# Substitutions in a minibinder for dihydrodipicolinate reductase

The target is dihydrodipicolinate reductase from Rhodobacterales.

Target sequence: MRLSLGLSVLLVTAVPAMAEGWLSPEAFLARVAGKATIVTDAFGDRFGTEHFLPDRRVIWQYTADKSCLFGTWTPQRGAVCYSYDGGLENCLRYRPDGSGLTGVEWNSGVEGETYSLKIIDAPPPNCPGS

Starting binder sequence: SKMLREHRKMKFSNPNQKYLVEKFLKRAEKGKLSKKVQSALRRVMRNMSDKDKQQVLDFLKKFGIPFDPDAPDQ

Here is the predicted structure of the unmutated complex.
């Protein structure tokens, strides 16, 4: 008699990825559609704001000098990928964090900077030179 | 300060990284370089181009700011 019936060790492999807690791109965008996020960097400073407009458009504004980037986003393999005029591209994954969100850069499978987000209702910004 | 004025003249391929490095430099000027702050800069630098990474390392050395790009994040 074999005792291998009690050693079905693959049960752990069925653990869903929910232990990571990442929002799908669709779930994230459902929270921010038509709204803005105040983004705080890992240094604890306000870094900028992202405004989410119709047709997957976004306006990013840096806090430091109020300059803006205009772009779009697309969902890609569990990440929200931003593409801005001028060539900056950045993908992030998001997870709930208290009453806000944590965003983590995820570019080509490489984890990068971490940001804290607060969702607000705000009009699009006045951008210098526009 | 002279350090921040010189940093603002530096050219970066990624503007987000330039702004984040400036935030680190402001903390260094105020003597506020905690382990968390240093770890944040290490993460920023791991995703920099080799050219920009070397530019930052040279700048920190020029201004006497201790920083180990290879330290473990603990």
């Amino acid at each position: 008699m074999r005792l291998s019936l009690g050693l079905s060790v693959l049960l752990v492999t069925a653990v869903p990825a929910m232990a990571e807690g990442w929002l799908s791109p669709e779930a994230f965008l459902a929270r921010v559609a038509g709204k803005a996020t105040i983004v705080t960097d890992a240094f604890g400073d306000r870094f900028g704001t992202e405004h989410f407009l119709p047709d997957r458009r976004v306006i990013w504004q840096y806090t430091a000098d109020k300059s803006c980037l205009f772009g779009t986003w697309t969902p890609q393999r569990g990440a929200v990928c931003y593409s801005y005029d001028g060539g900056l591209e950045n993908c992030l994954r998001y997870r709930p964090d208290g009453s806000g969100l944590t965003g983590v850069e995820w570019n080509s499978g490489v984890e990068g900077e971490t940001y804290s987000l607060k969702i607000i209702d705000a009009p699009p910004p006045n951008c210098p030179g526009s | 300060s002279k350090m921040l004025r010189e940093h603002r003249k530096m050219k970066f391929s990624n503007p987000n990284q330039k702004y984040l490095v400036e935030k680190f430099l402001k903390r260094a000027e105020k003597g506020k370089l905690s382990k968390k702050v240093q770890s944040a800069l290490r993460r920023v630098m791991r995703n920099m181009s080799d050219k920009d990474k070397q530019q930052v390392l040279d700048f920190l050395k020029k201004f006497g700011i201790p920083f180990d790009p290879d330290a473990p994040d603990q």

Every structure and binding outcome described here comes from computational prediction rather than measurement.

## Phe24 to Leu and Arg43 to Phe

Changing the binder's Phe24 to Leu and Arg43 to Phe is predicted to weaken binding greatly. In the starting design, Phe24 on helix 2 rests against target Phe43, while Arg43 on helix 3 forms a salt bridge with target Glu113. The variant has no reliable pose, so neither substitution can be singled out.

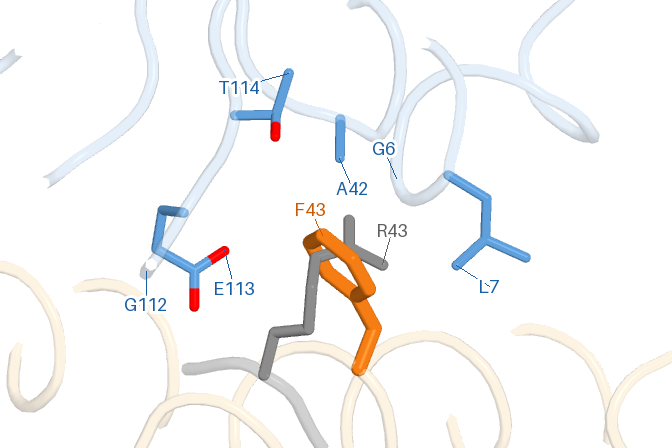
Binder Arg43 to Phe near target Ala42, Gly112 and Glu113, with the old side chain in gray, the new one in orange and target residues in blue. Dashes in these pictures mark polar contacts in a single prediction; the text follows the consensus of the predictions, so the two can differ.

## Lys23 to Trp and Lys36 to Trp

With binder Lys23 to Trp and Lys36 to Trp, predicted affinity falls sharply. Lys23 on helix 2 makes salt bridges with target Asp41 and Asp45, which tryptophan cannot do. The binder shifts to a different pose, with Trp23 against target Phe47. Position 36 on helix 3, formerly just grazing target Ala42, now meets target Phe47, Trp60, Tyr84, Leu92 and Tyr115. This new packing evidently does not compensate for the original arrangement.

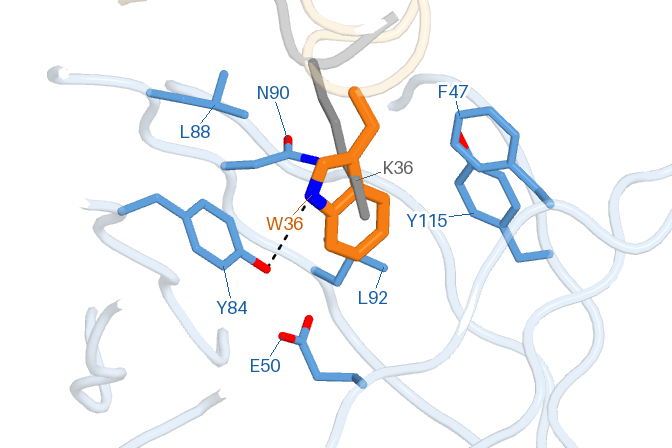
Binder Lys36 to Trp near target Phe47, Tyr84, Leu92 and Tyr115, with the old binder laid onto the new pose.

## Leu20 to Arg

Binder Leu20 to Arg is expected to hurt considerably. The leucine, on helix 2, lies against target Asp41, Phe43 and Phe47. Arginine keeps the Phe47 contact but reaches toward target Glu113, Glu105 and Tyr115. Despite a new salt bridge and hydrogen bond, a long, charged side chain seems a poor fit for this partly aromatic site.

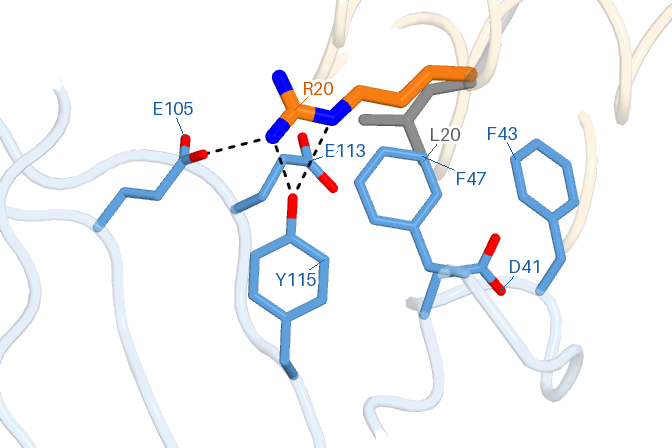
Binder Leu20 to Arg among target Asp41, Phe43, Phe47, Glu105, Glu113 and Tyr115.

## Lys23 to Ser

The design with binder Lys23 to Ser outperforms the starting design in silico. Serine gives up both salt bridges, but hydrogen-bonds to target Asp41 and still touches target Phe43 and Asp45. On helix 3, binder Ala40 gains contact with target Ala42, and binder Leu41 and Val44 with target Phe43. The shorter side chain may let this target loop nestle closer. This design becomes the current lead.

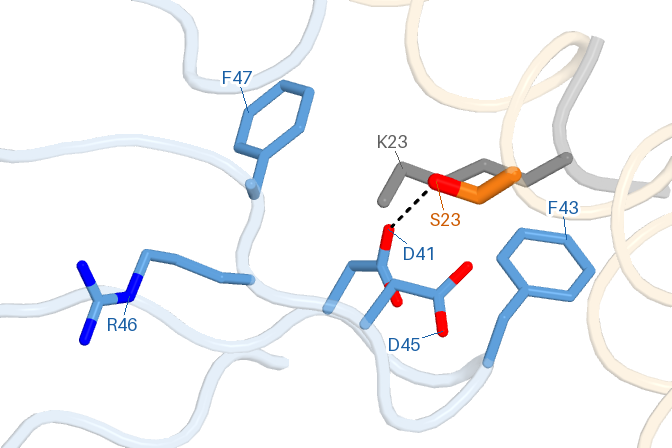
Binder Lys23 to Ser beside target Asp41, Phe43 and Asp45.

## Leu20 to Met

Predicted affinity falls steeply with binder Leu20 to Met. In the current lead, leucine touches target Asp41, Phe47 and Glu113, while methionine trades Asp41 for target Tyr115. Both side chains are hydrophobic, so leucine's compact, branched shape probably matters too.

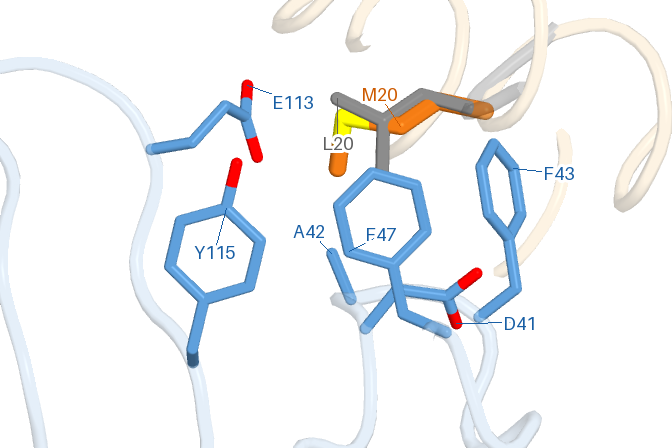
Binder Leu20 to Met near target Asp41, Phe47, Glu113 and Tyr115.

## Tyr19 to Ala and Met45 to Ala

Together, binder Tyr19 to Ala and Met45 to Ala are predicted to weaken binding. Tyr19 on helix 2 lies across target Phe47, Tyr62, Ala64 and Asp65, and hydrogen-bonds to Asp65 and Ser67. Alanine keeps only the contacts with the two aromatic residues. Binder position 45, on helix 3, has no persistent target contact in either design.

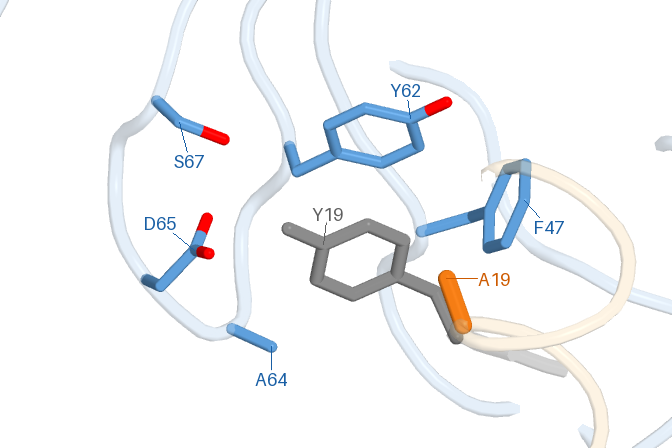
Binder Tyr19 to Ala beside target Phe47, Tyr62, Ala64, Asp65 and Ser67.

## Tyr19 to Ala alone

On its own, binder Tyr19 to Ala underperforms the current lead in silico by a wide margin. The same hydrogen bonds disappear, as do the helix 3 contacts that came with Ser23. In this background, tyrosine may help steady the wider interface. The contacts do not clearly explain why the paired substitution costs less.

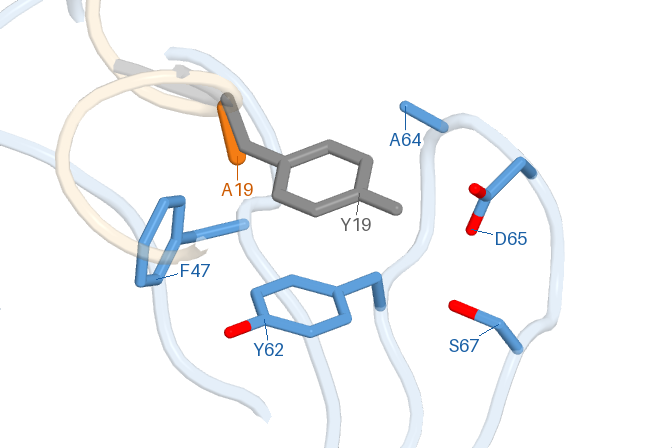
Binder Tyr19 to Ala with target Phe47, Tyr62, Ala64, Asp65 and Ser67.

## Ser23 to Ala

Binder Ser23 to Ala is expected to hurt. Alanine still touches target Phe43, but loses the hydrogen bond to target Asp41 and the contact with target Asp45. Small size alone appears insufficient beside these carboxylates, which can accept hydrogen bonds from a hydroxyl.

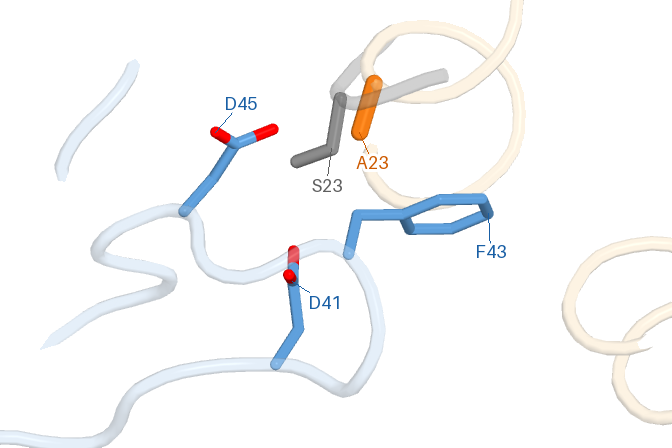
Binder Ser23 to Ala next to target Asp41, Phe43 and Asp45.

## Arg27 to Asp

After binder Arg27 to Asp, predicted affinity falls dramatically. The arginine, on helix 2, lies against target Phe43, hydrogen-bonds to its backbone and pairs with target Asp45. No dependable pose emerges for the variant. A plausible cause is that aspartate replaces a hydrogen-bond donor with a negative charge beside an acidic loop.

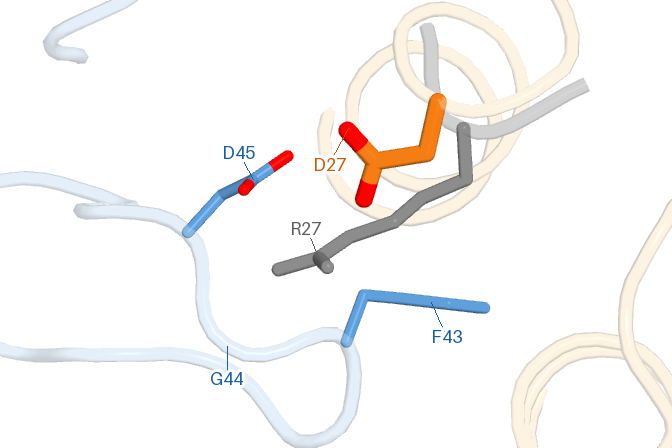
Binder Arg27 to Asp near target Phe43, Gly44 and Asp45, with the variant laid onto the earlier design's pose.

## Glu22 to Leu and Leu41 to Phe

Binder Glu22 to Leu and Leu41 to Phe leave predicted affinity essentially unchanged. Position 22 on helix 2 only brushes target Ala64 either way, and Phe41 meets target Phe43 as the leucine does. Neither finds a new partner, and the current lead stays.

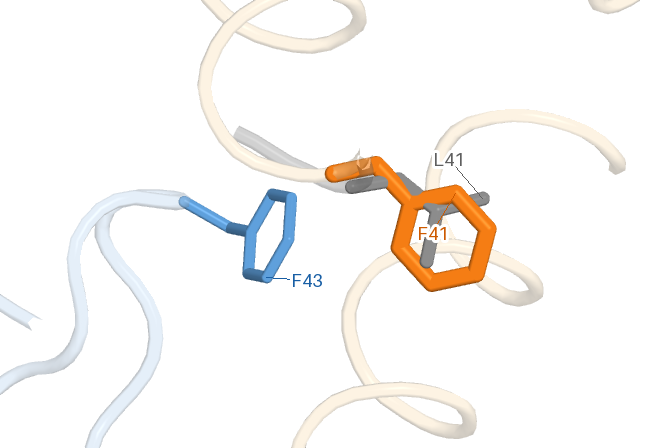
Binder Leu41 to Phe beside target Phe43.

## Ser23 to Thr

The substitution of binder Ser23 to Thr is predicted to weaken binding. Threonine keeps the hydrogen bond to target Asp41 and the contacts with target Phe43 and Asp45, so these do not explain the loss. Its branched side chain may fit less comfortably in the helix or against the loop.

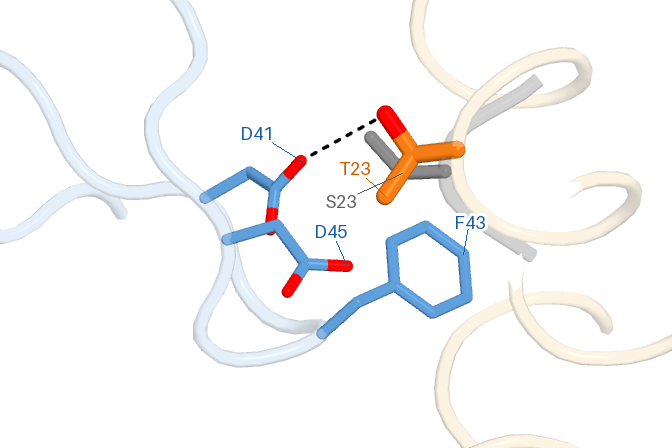
Binder Ser23 to Thr alongside target Asp41, Phe43 and Asp45.

## Leu20 to Phe

A design carrying binder Leu20 to Phe underperforms badly in silico. The ring keeps leucine's partners and adds target Phe43 and Tyr115, but binder Ala40, Leu41 and Val44 lose their contacts with the target's Ala42 and Phe43. The extra bulk may nudge helix 3 away from that loop.

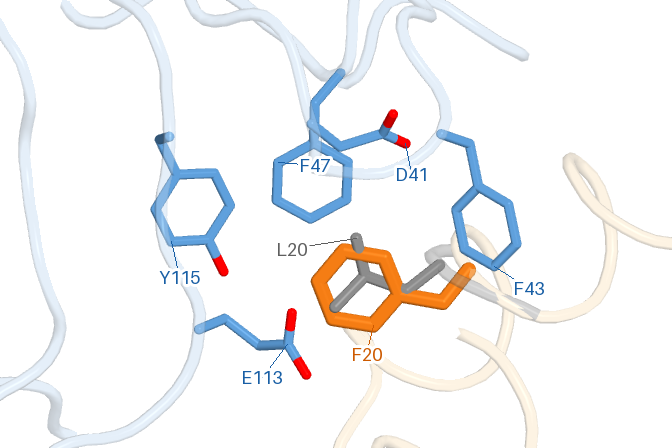
Binder Leu20 to Phe among target Asp41, Phe43, Phe47, Glu113 and Tyr115.

## Arg27 to His and Ala40 to Ile

Combining binder Arg27 to His with Ala40 to Ile is expected to help. Histidine keeps the hydrogen bond to the backbone of target Phe43 and replaces the salt bridge to target Asp45 with a hydrogen bond. Isoleucine offers target Ala42 and Phe43 more hydrophobic surface than alanine does.

Binder Ser23 also gains a hydrogen bond to target Asp45, and binder Arg43 a salt bridge to target Glu113, while binder Leu41 and Val44 leave target Phe43. Either substitution could account for the gain, and both carry forward in the new current lead.

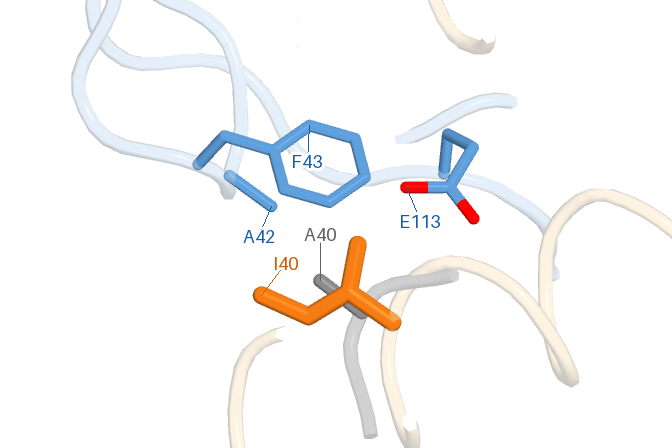
Binder Ala40 to Ile near target Ala42, Phe43 and Glu113.

## Pro15 to Phe

Predicted affinity falls with binder Pro15 to Phe. Proline, early in helix 2, sits against target Leu88, whereas phenylalanine meets target Leu69 instead. The larger ring may fit less well, or proline's rigid backbone may be useful here.

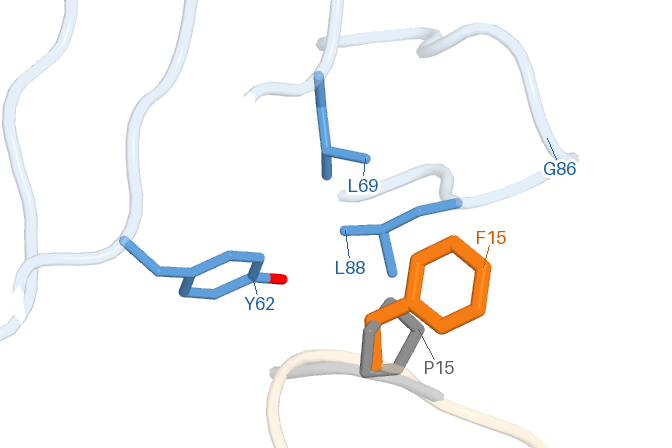
Binder Pro15 to Phe near target Tyr62, Leu69 and Leu88.

## Tyr19 to Phe and Leu20 to Thr

With binder Tyr19 to Phe and Leu20 to Thr, the design underperforms the current lead in silico. Phe19 keeps tyrosine's packing but cannot hydrogen-bond to target Asp65 and Ser67. Thr20 only skims target Phe43 and Phe47, where leucine sits against target Asp41 and Phe47. An underfilled site at position 20 is a plausible cause, but the two effects cannot be separated.

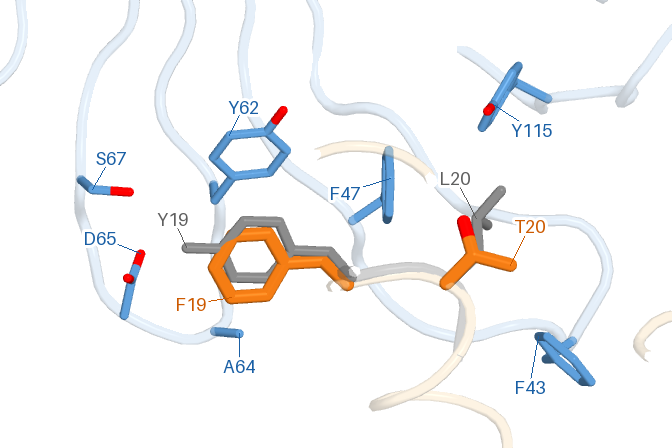
Binder Tyr19 to Phe and Leu20 to Thr near target Phe43, Phe47, Tyr62, Asp65 and Ser67.

## Arg43 to Gln

Binder Arg43 to Gln makes little difference to predicted binding. Glutamine loses the salt bridge to target Glu113, while binder Leu20 and the backbone of binder Val44 pick up contacts with that glutamate. The charge pair looks dispensable here, though the current lead keeps arginine.

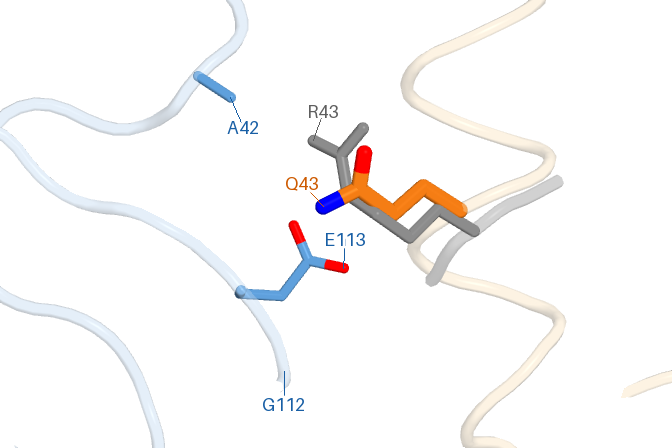
Binder Arg43 to Gln near target Ala42, Gly112 and Glu113.

## Glu22 to Gln

Changing binder Glu22 to Gln is expected neither to help nor to hurt. Both side chains make only glancing contact with target Ala64, so the charge probably matters little. Glutamate stays.

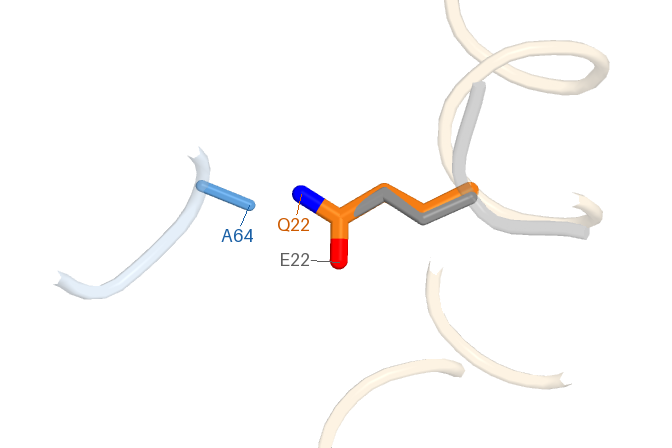
Binder Glu22 to Gln near target Ala64.

## Tyr19 to Ala alongside His27 and Ile40

In the current lead, binder Tyr19 to Ala leaves predicted affinity about level. Alanine again loses contact with target Ala64, Asp65 and Ser67, while binder Pro15 now touches target Tyr62. The same substitution is costly in the earlier lead, so His27 and Ile40 may make the interface less dependent on tyrosine. Tyr19 is retained.

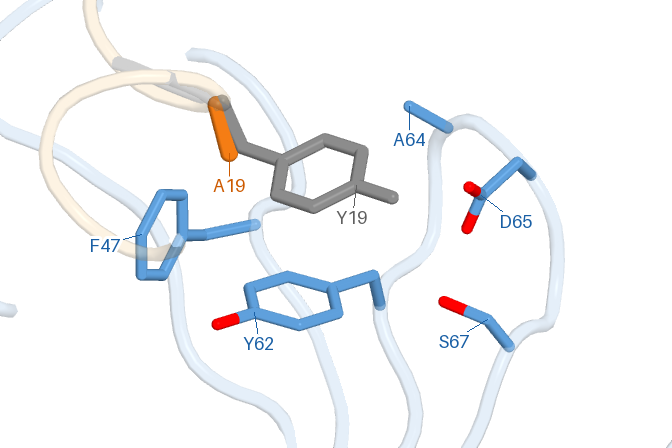
Binder Tyr19 to Ala facing target Phe47, Tyr62, Ala64, Asp65 and Ser67.

## The final design

The best design carries Lys23 to Ser, Arg27 to His and Ala40 to Ile. It far outperforms the starting design in silico, and its interface is predicted with confidence.

Final binder sequence: SKMLREHRKMKFSNPNQKYLVESFLKHAEKGKLSKKVQSILRRVMRNMSDKDKQQVLDFLKKFGIPFDPDAPDQ

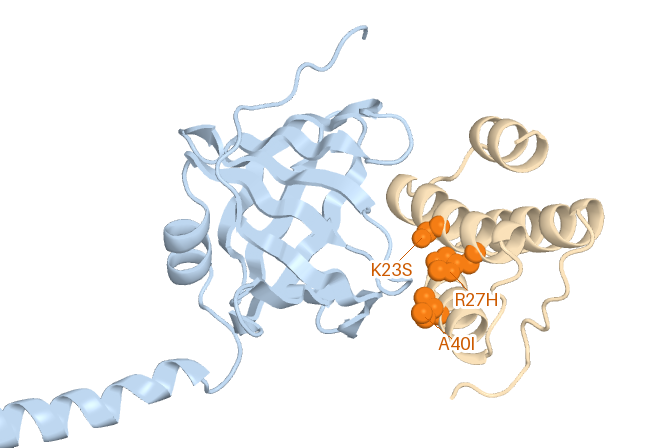
The final complex, with the target in pale blue, the binder in pale orange and side chains that differ from the start as orange spheres.

## What this target wants

The predictions favor a binder that wraps target Phe43 in hydrophobic side chains, here Phe24, Val37 and Ile40, and offers hydrogen-bond donors to the surrounding acidic loop. Serine suits binder position 23 better than lysine, alanine or threonine. Position 27 favors a donor such as histidine or arginine, although the gain with histidine is seen only together with Ile40.

Against target Phe47, the predictions favor leucine at binder position 20. Binder Asn16 and Tyr19 extend the interface over target Tyr62, and Pro15 reaches target Leu88. Tyrosine is the safer choice at position 19, though its value depends on the background. Binder positions 22 and 43 tolerate glutamine.

The predictions argue against aspartate at binder position 27, longer or bulkier side chains at 20, phenylalanine at 15, and paired tryptophans at 23 and 36. A close fit around the target's Phe43 loop appears to matter more than additional contacts elsewhere.